User: The target is a DUF1841 family protein from Pelagicoccus enzymogenes, possibly just one domain of it, and the binder is a nanobody.

Target: MEENPRAKAAILEAVREQISSPESPYVGEHYKRLLDSGHDEQEVLELLGSVLAAEMWEISVQGRAFNEAQYIDRLAQLPDTSWMDEA

Starting binder: QVQLQESGGGLVQAGGSLRLSCAASGSISSIFPMGWYRQAPGKQRELVAHSDIYGNTNYADSVKGRFTISRDNAKNTVYLQMNSLKPEDTAVYYCNAVILLLGGKFENYWGQGTQVTVSS

Here is the predicted structure of the unmutated complex.
Amino acid sequence: MEENPRAKAAILEAVREQISSPESPYVGEHYKRLLDSGHDEQEVLELLGSVLAAEMWEISVQGRAFNEAQYIDRLAQLPDTSWMDEA
Amino acid sequence: QVQLQESGGGLVQAGGSLRLSCAASGSISSIFPMGWYRQAPGKQRELVAHSDIYGNTNYADSVKGRFTISRDNAKNTVYLQMNSLKPEDTAVYYCNAVILLLGGKFENYWGQGTQVTVSS
């Protein structure tokens, strides 16, 4: 993931919106799970942000709709991000 | 609500240049992916160029080296500089943006399209 402070801040803000939204309760659930397993909050937000960023990239590049099932599956795999290497 | 407005299309001679603009308005982050697709008659819509929220760019092989995507975050506007135009670049060019809605869902937005015609 490229180090762009403005883009990173925007991704983290979007993650916080998902954590608090009743439309994406699974994000908040994995946020709590990762904190409870011993990751600090910054690590957790960055892990969640990587899944969010990947989905946005794929939607834009492929012109596809949001794939909620895949998004949930990728979140459930965290902190494992090996699925990113499949591109 | 997000709205996308394209401009800059037209008729140009082969070898010429055009610059397309797409301005996004509404309640949007200044950092969200935007790009250009095109569709020629009888063909499928194809990705031309894309700029993601990290500033990375991606181009179709057929336009690499000739087209340049750029972005003005202060105006929420993306540009497509098209140089060395060829008749096969003739198409309707569509602006696209991907947005995270307040409900936590992602959505594509599309402009109405702008015609580019390259005459030989």

What is the site like?

Reply: It is mostly helical, spanning target residues around R6 to Q18 and L52 to Q62, plus nearby loops. All structures and outcomes here are computer predictions, with no experiment behind them. Numbering runs sequentially along each chain, without an antibody scheme. Swaps are always in the binder, and each variant is compared with the template, the best design so far.

User: Binder V98 rests on target I59 and S60, and K105 forms a salt bridge with target E68. Does predicted binding rise after V98→G and K105→Q?

Reply: No, it falls sharply, and no reliable pose emerges. Glycine removes a nonpolar side chain and glutamine removes a charge, so either CDR3 swap could be responsible.

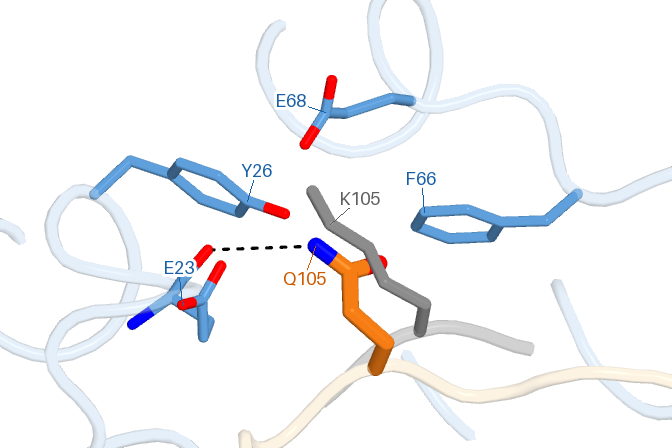
K105→Q near target E23, Y26, F66 and E68, with the old side chain gray, the new one orange and target residues blue. These views use one predicted model apiece and draw its polar contacts as dashes; a bond that most other predictions lack is treated as absent in the text.

User: Binder G104 makes a backbone hydrogen bond with target Q18. How does G104→S change predicted binding?

Reply: It erodes binding, leaving the placement uncertain. The loop may need a backbone shape or close approach that glycine allows more readily than serine.

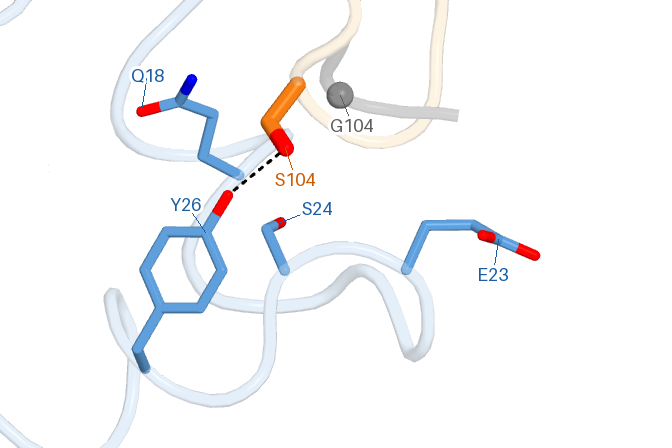
G104→S near target Q18, E23, S24 and Y26.

User: Binder F32 has no steady contact, while H50 lies against target W57, S60 and V61, hydrogen-bonding to S60. What happens with F32→M and H50→N?

Reply: Predicted binding improves, making this the template. N50 keeps the W57 contact and S60 bond, M32 grazes target M56, and binder I53 leaves target I11. Smaller or more flexible side chains may fit more easily, though neither swap can take sole credit.

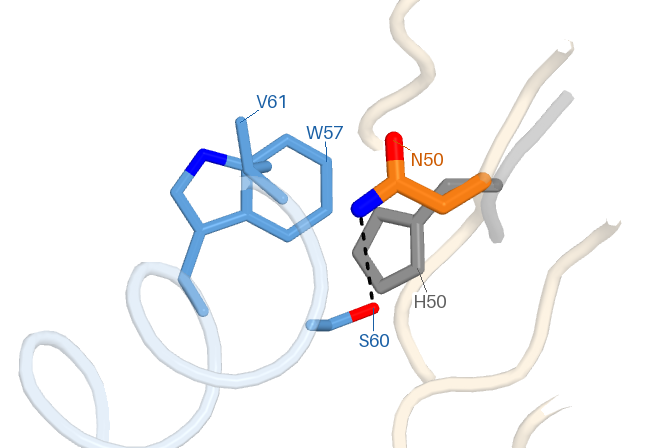
H50→N beside target W57, S60 and V61.

User: Binder N56 brushes target W57, and F106 nestles among target L52, E55, M56, I59, F66 and Y71. Should a variant with N56→G and F106→W bind worse than the template?

Reply: Yes, it is predicted to be far worse, with no dependable pose. Tryptophan may be too large for that mostly hydrophobic pocket, although the glycine could also unsettle CDR2.

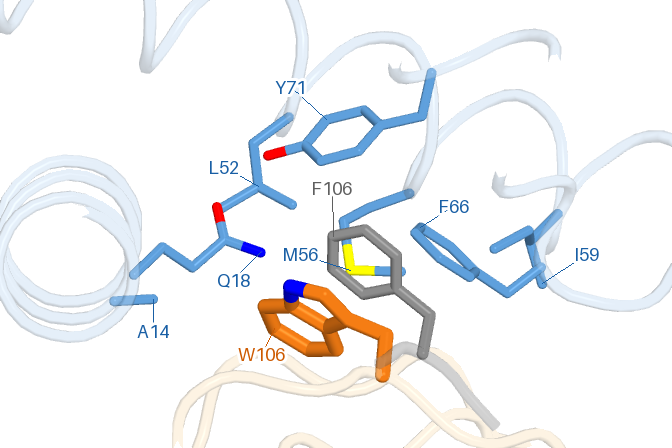
F106→W among target L52, M56, I59, F66 and Y71.

User: Binder P33 sits on target M56 and S60, and S51 lightly touches target W57. Does predicted binding rise after P33→Y and S51→G?

Reply: No, it falls. The binder shifts, with Y33 against target I59 and S60 and G51 out of steady contact. Despite gains elsewhere, framework Y37 loses its hydrogen bonds to the target's S60 and V61 backbone. The bulky tyrosine may push the framework out of place.

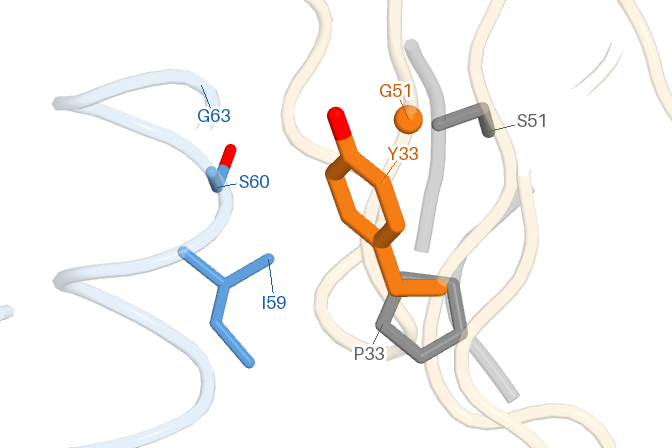
P33→Y and S51→G near target I59, S60 and G63.

User: Binder S30 skims target A10, Y54 covers target A7 and I11, and F106 occupies its pocket. How do S30→D, Y54→I and F106→Y change predicted binding?

Reply: They erode it severely, and the model cannot place the binder reliably. Losing the ring at 54 or burying a hydroxyl at 106 could be costly, but the swaps are not separated.

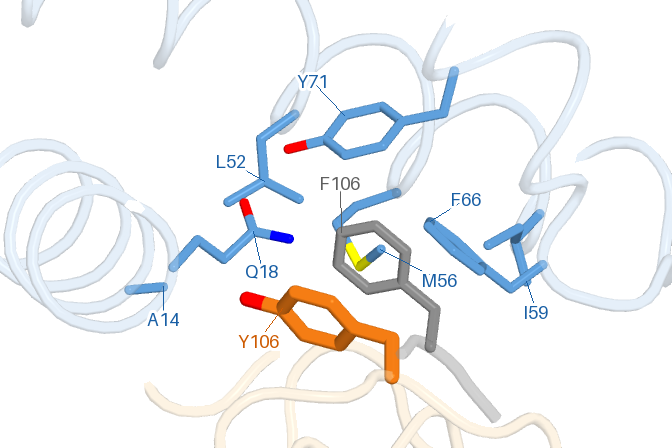
F106→Y among target L52, M56, I59, F66 and Y71.

User: Binder I53 leans on target A7. What happens if we go with I53→P?

Reply: Predicted binding improves, and the template takes the proline. P53 has no steady contact in this model, so contacts do not explain the gain. Proline may stiffen CDR2 in a useful shape.

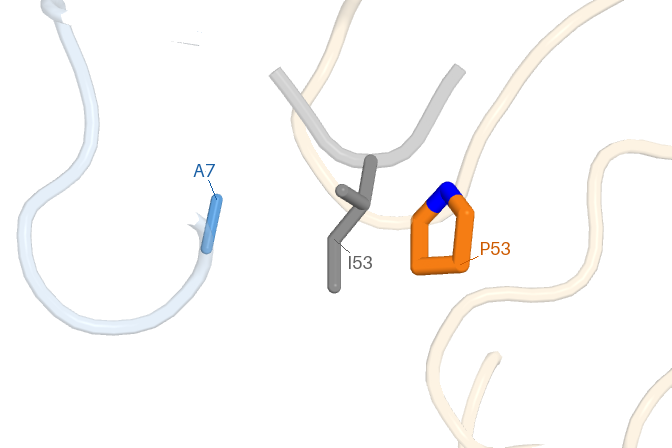
I53→P beside target A7.

User: Binder M34 makes no lasting target contact. Should the M34→A variant bind worse than the template?

Reply: No, it is expected to bind about the same, so the template stays. A34 just reaches target S60. Binder M32 gains packing on target I11 and M56, while binder I31 leaves target A10 and M56, so the changes may cancel.

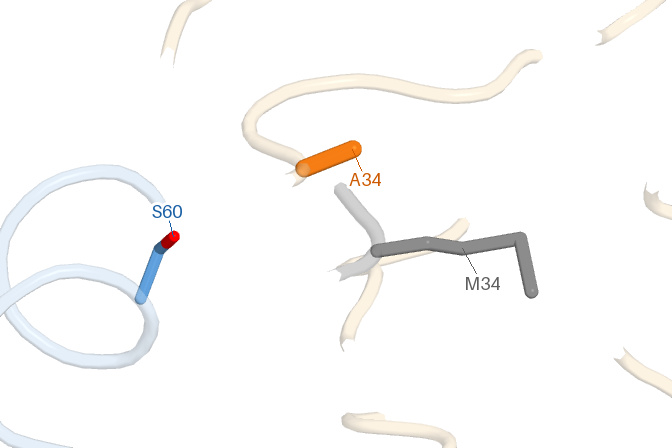
M34→A near target S60.

User: Binder S30 grazes target A10, M34 lacks steady contact, and G103 makes a backbone hydrogen bond with target S21. Does predicted binding rise after S30→D, M34→A and G103→L?

Reply: Yes, and all three enter the template. D30 forms a salt bridge with target R6, L103 makes a backbone bond with target E17, and A34 again brushes S60. Since M34→A alone is neutral, the gain probably involves the new charge pair, the altered CDR3 contact, or both.

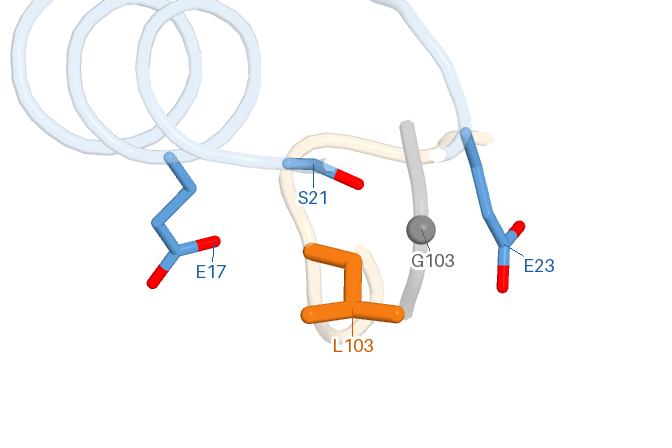
G103→L near target E17, S21 and E23.

User: Binder Y54 now lies against target N4, A7, K8 and I11, hydrogen-bonding to the K8 backbone, and F106 remains in its pocket. How do Y54→I and F106→W change predicted binding?

Reply: They weaken it greatly, leaving no trustworthy pose. Isoleucine lacks tyrosine's reach and hydroxyl, and tryptophan may crowd the pocket. Either could account for the drop.

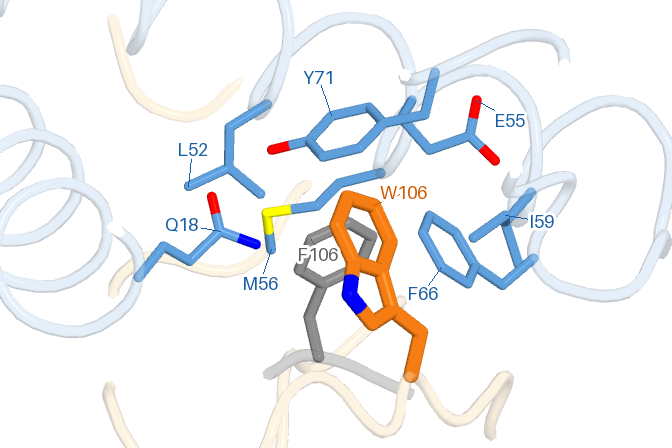
F106→W among target L52, E55, M56, I59 and F66.

User: Binder K105 now pairs with target E23, and E107 has no regular partner. What happens with K105→R and E107→T?

Reply: Predicted binding improves, and both carry forward. R105 keeps the E23 salt bridge, and T107 still has no steady contact. Arginine may pair better with glutamate, or shedding a negative charge may suit this acidic target.

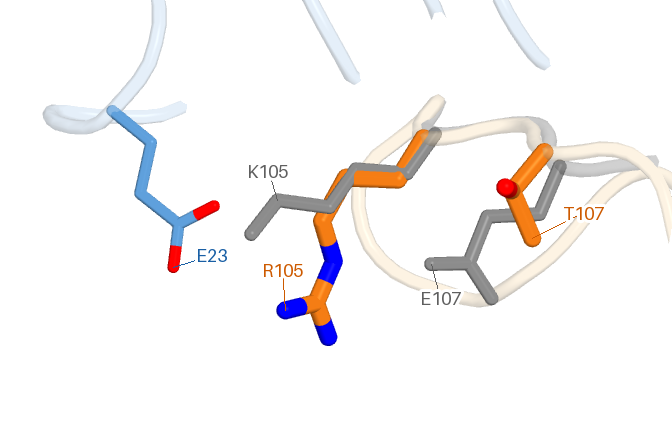
K105→R and E107→T, with target E23.

User: Binder P33 touches target M56 and W57, Y54 spans target M1, N4, A7 and I11 while bonding to K8, and L100 touches target A10. Should P33→N, Y54→V and L100→Y together bind worse than the template?

Reply: Yes, far worse by prediction. N33 meets target M56 and S60, and Y100 touches target A14 and hydrogen-bonds to E17. V54 reaches only N4 and A7, and binder D30 loses its salt bridge. A weaker grip on the target's first helix plausibly outweighs the new bond.

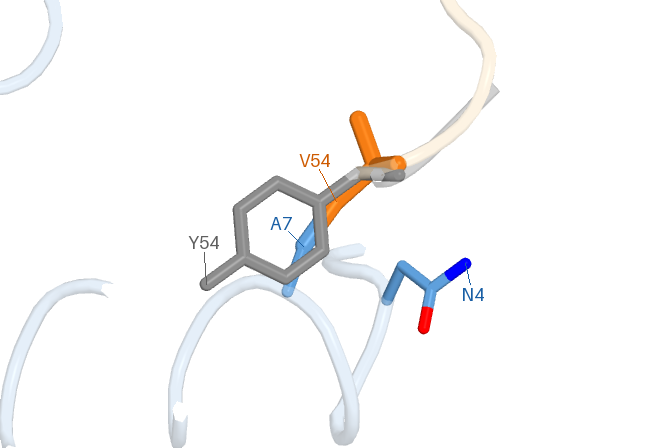
Y54→V beside target N4 and A7.

User: Binder P53 now touches target A7 and makes a backbone hydrogen bond with target N4. Does predicted binding rise after P53→N?

Reply: No, it stays flat, and the template keeps proline. N53 makes the same contacts, suggesting that another compact residue can support this loop shape.

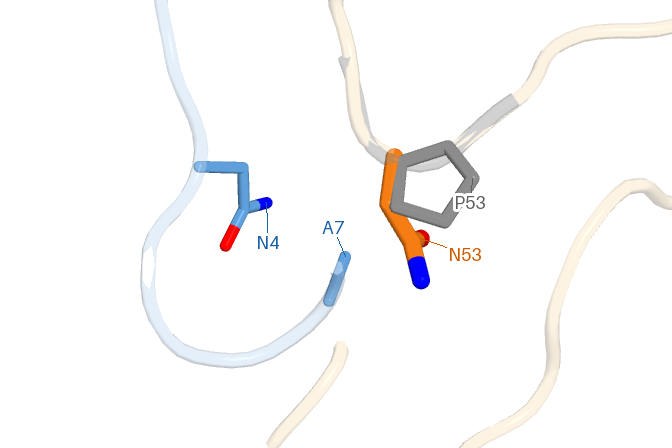
P53→N beside target N4 and A7.

User: Binder D30 forms a salt bridge with target R6, and D52 rests against target W57. How do D30→W and D52→L change predicted binding?

Reply: They erode it badly, and the pose becomes uncertain. Tryptophan cannot supply the salt bridge, and leucine may disturb CDR2. Their separate costs are unknown.

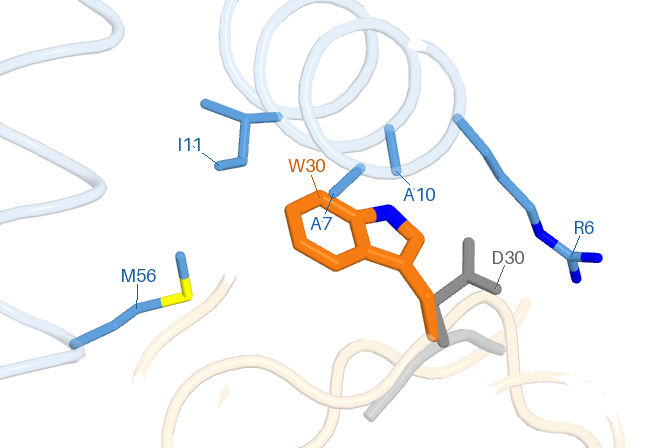
D30→W near target R6, A7, A10, I11 and M56.

User: Binder P53 sits by target N4 and A7, and N96 makes slight contact with target S60. What happens with P53→K and N96→L?

Reply: Predicted binding gets much weaker, with no settled pose. Lysine brings a long, positive side chain near target K8, while leucine removes a polar group at the base of CDR3. Either might interfere.

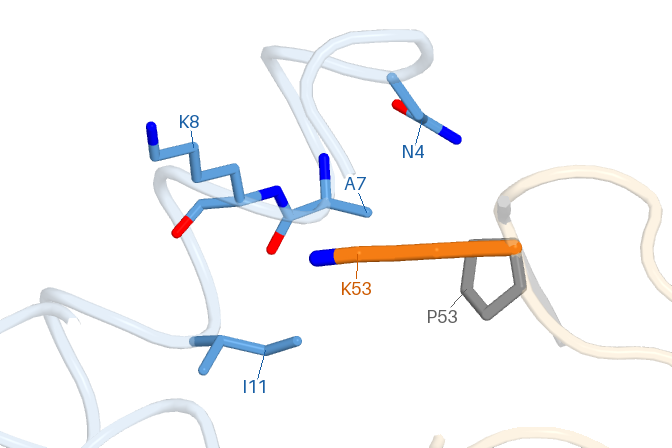
P53→K near target N4, A7, K8 and I11.

User: Binder L103 makes a backbone bond with target E17, while N108 touches target I59 and hydrogen-bonds to the R64 backbone. Should L103→Y with N108→Y bind worse than the template?

Reply: Yes, it is expected to be much worse. Y103 retains the E17 bond. Y108 lies against target I59, R64 and A65 but loses the hydrogen bond, and binder Y54 slips off target A7. Added packing may not compensate for that lost polar contact, though Y103 could also contribute.

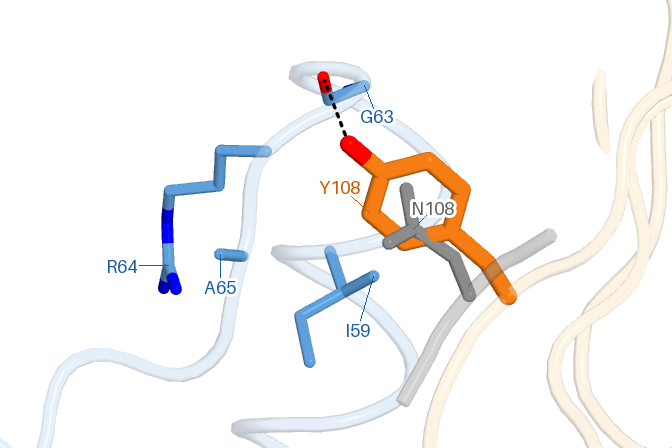
N108→Y near target I59, G63, R64 and A65.

User: Binder A34 brushes target S60, N50 touches target W57 and bonds to S60, and F106 fills its pocket. Does predicted binding rise after A34→M, N50→H and F106→L?

Reply: No, it falls steeply, without a credible pose. The first two swaps restore residues that earlier templates accommodate, so suspicion falls on leucine underfilling the pocket, though that is not isolated.

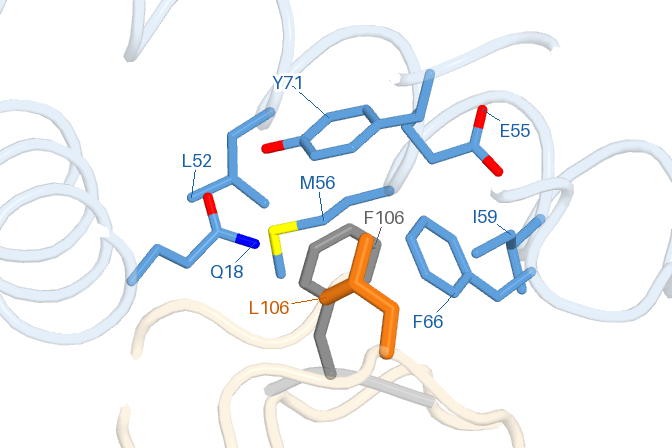
F106→L among target L52, E55, M56, I59 and F66.

User: Binder D30 pairs with target R6, Y54 covers the target's N-terminal stretch, and L103 bonds to target E17. How do D30→S, Y54→I and L103→D change predicted binding?

Reply: They erode it heavily, and no convincing pose remains. The variant gives up the salt bridge and tyrosine ring while adding a negative charge near target E17 and E23. All could contribute.

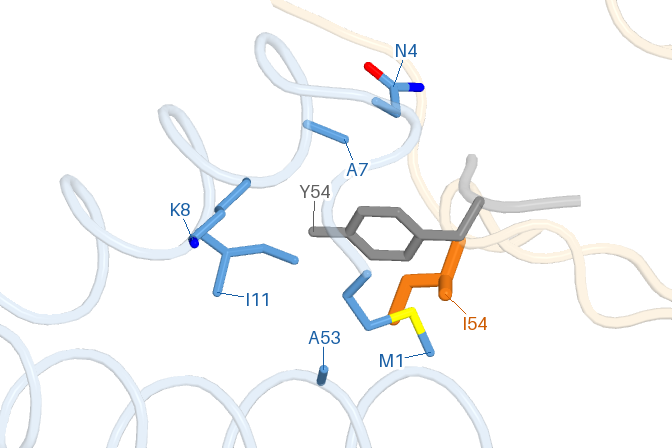
Y54→I near target M1, N4, A7, K8 and I11.

User: Which design comes out best?

Reply: The template carrying S30→D, F32→M, M34→A, H50→N, I53→P, G103→L, K105→R and E107→T. It is predicted to bind far better than the start, with a confidently modelled interface.

Final binder: QVQLQESGGGLVQAGGSLRLSCAASGSISDIMPAGWYRQAPGKQRELVANSDPYGNTNYADSVKGRFTISRDNAKNTVYLQMNSLKPEDTAVYYCNAVILLLLGRFTNYWGQGTQVTVSS

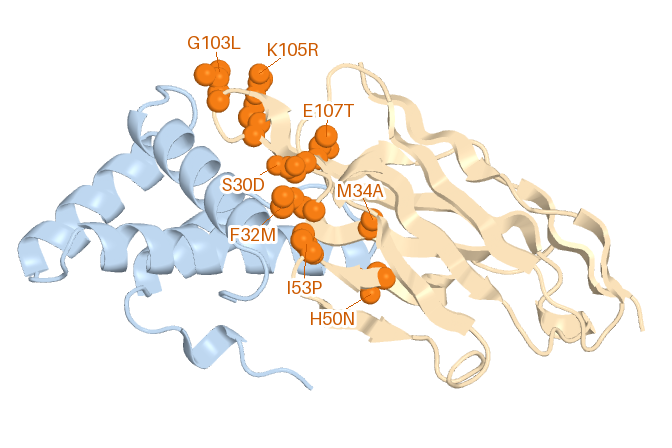
The whole final complex, with the target pale blue, the binder pale orange and side chains that differ from the start as orange spheres.

User: What does this target want from a binder?

Reply: The predictions favor phenylalanine at binder 106, in the pocket around target L52, M56, I59 and F66, and tyrosine at 54, against the target's N-terminal stretch. Every variant replacing either fares far worse, though always alongside other swaps.

Around the target's W57 to R64 segment, they favor compact packing from binder P33 and V98 and hydrogen bonds from Y37, N50 and N108. At the edges, they favor complementary charges: binder D30 opposite target R6, and R105 opposite target E23. Loop shape appears to matter too, with glycine preferred at binder 104 and proline or asparagine at 53.

They argue against serine at 104 and, less certainly because the swaps come in combination, against bulky aromatics at 30, 33 or 108, lysine at 53, aspartate at 103 and stripping the side chain from 98.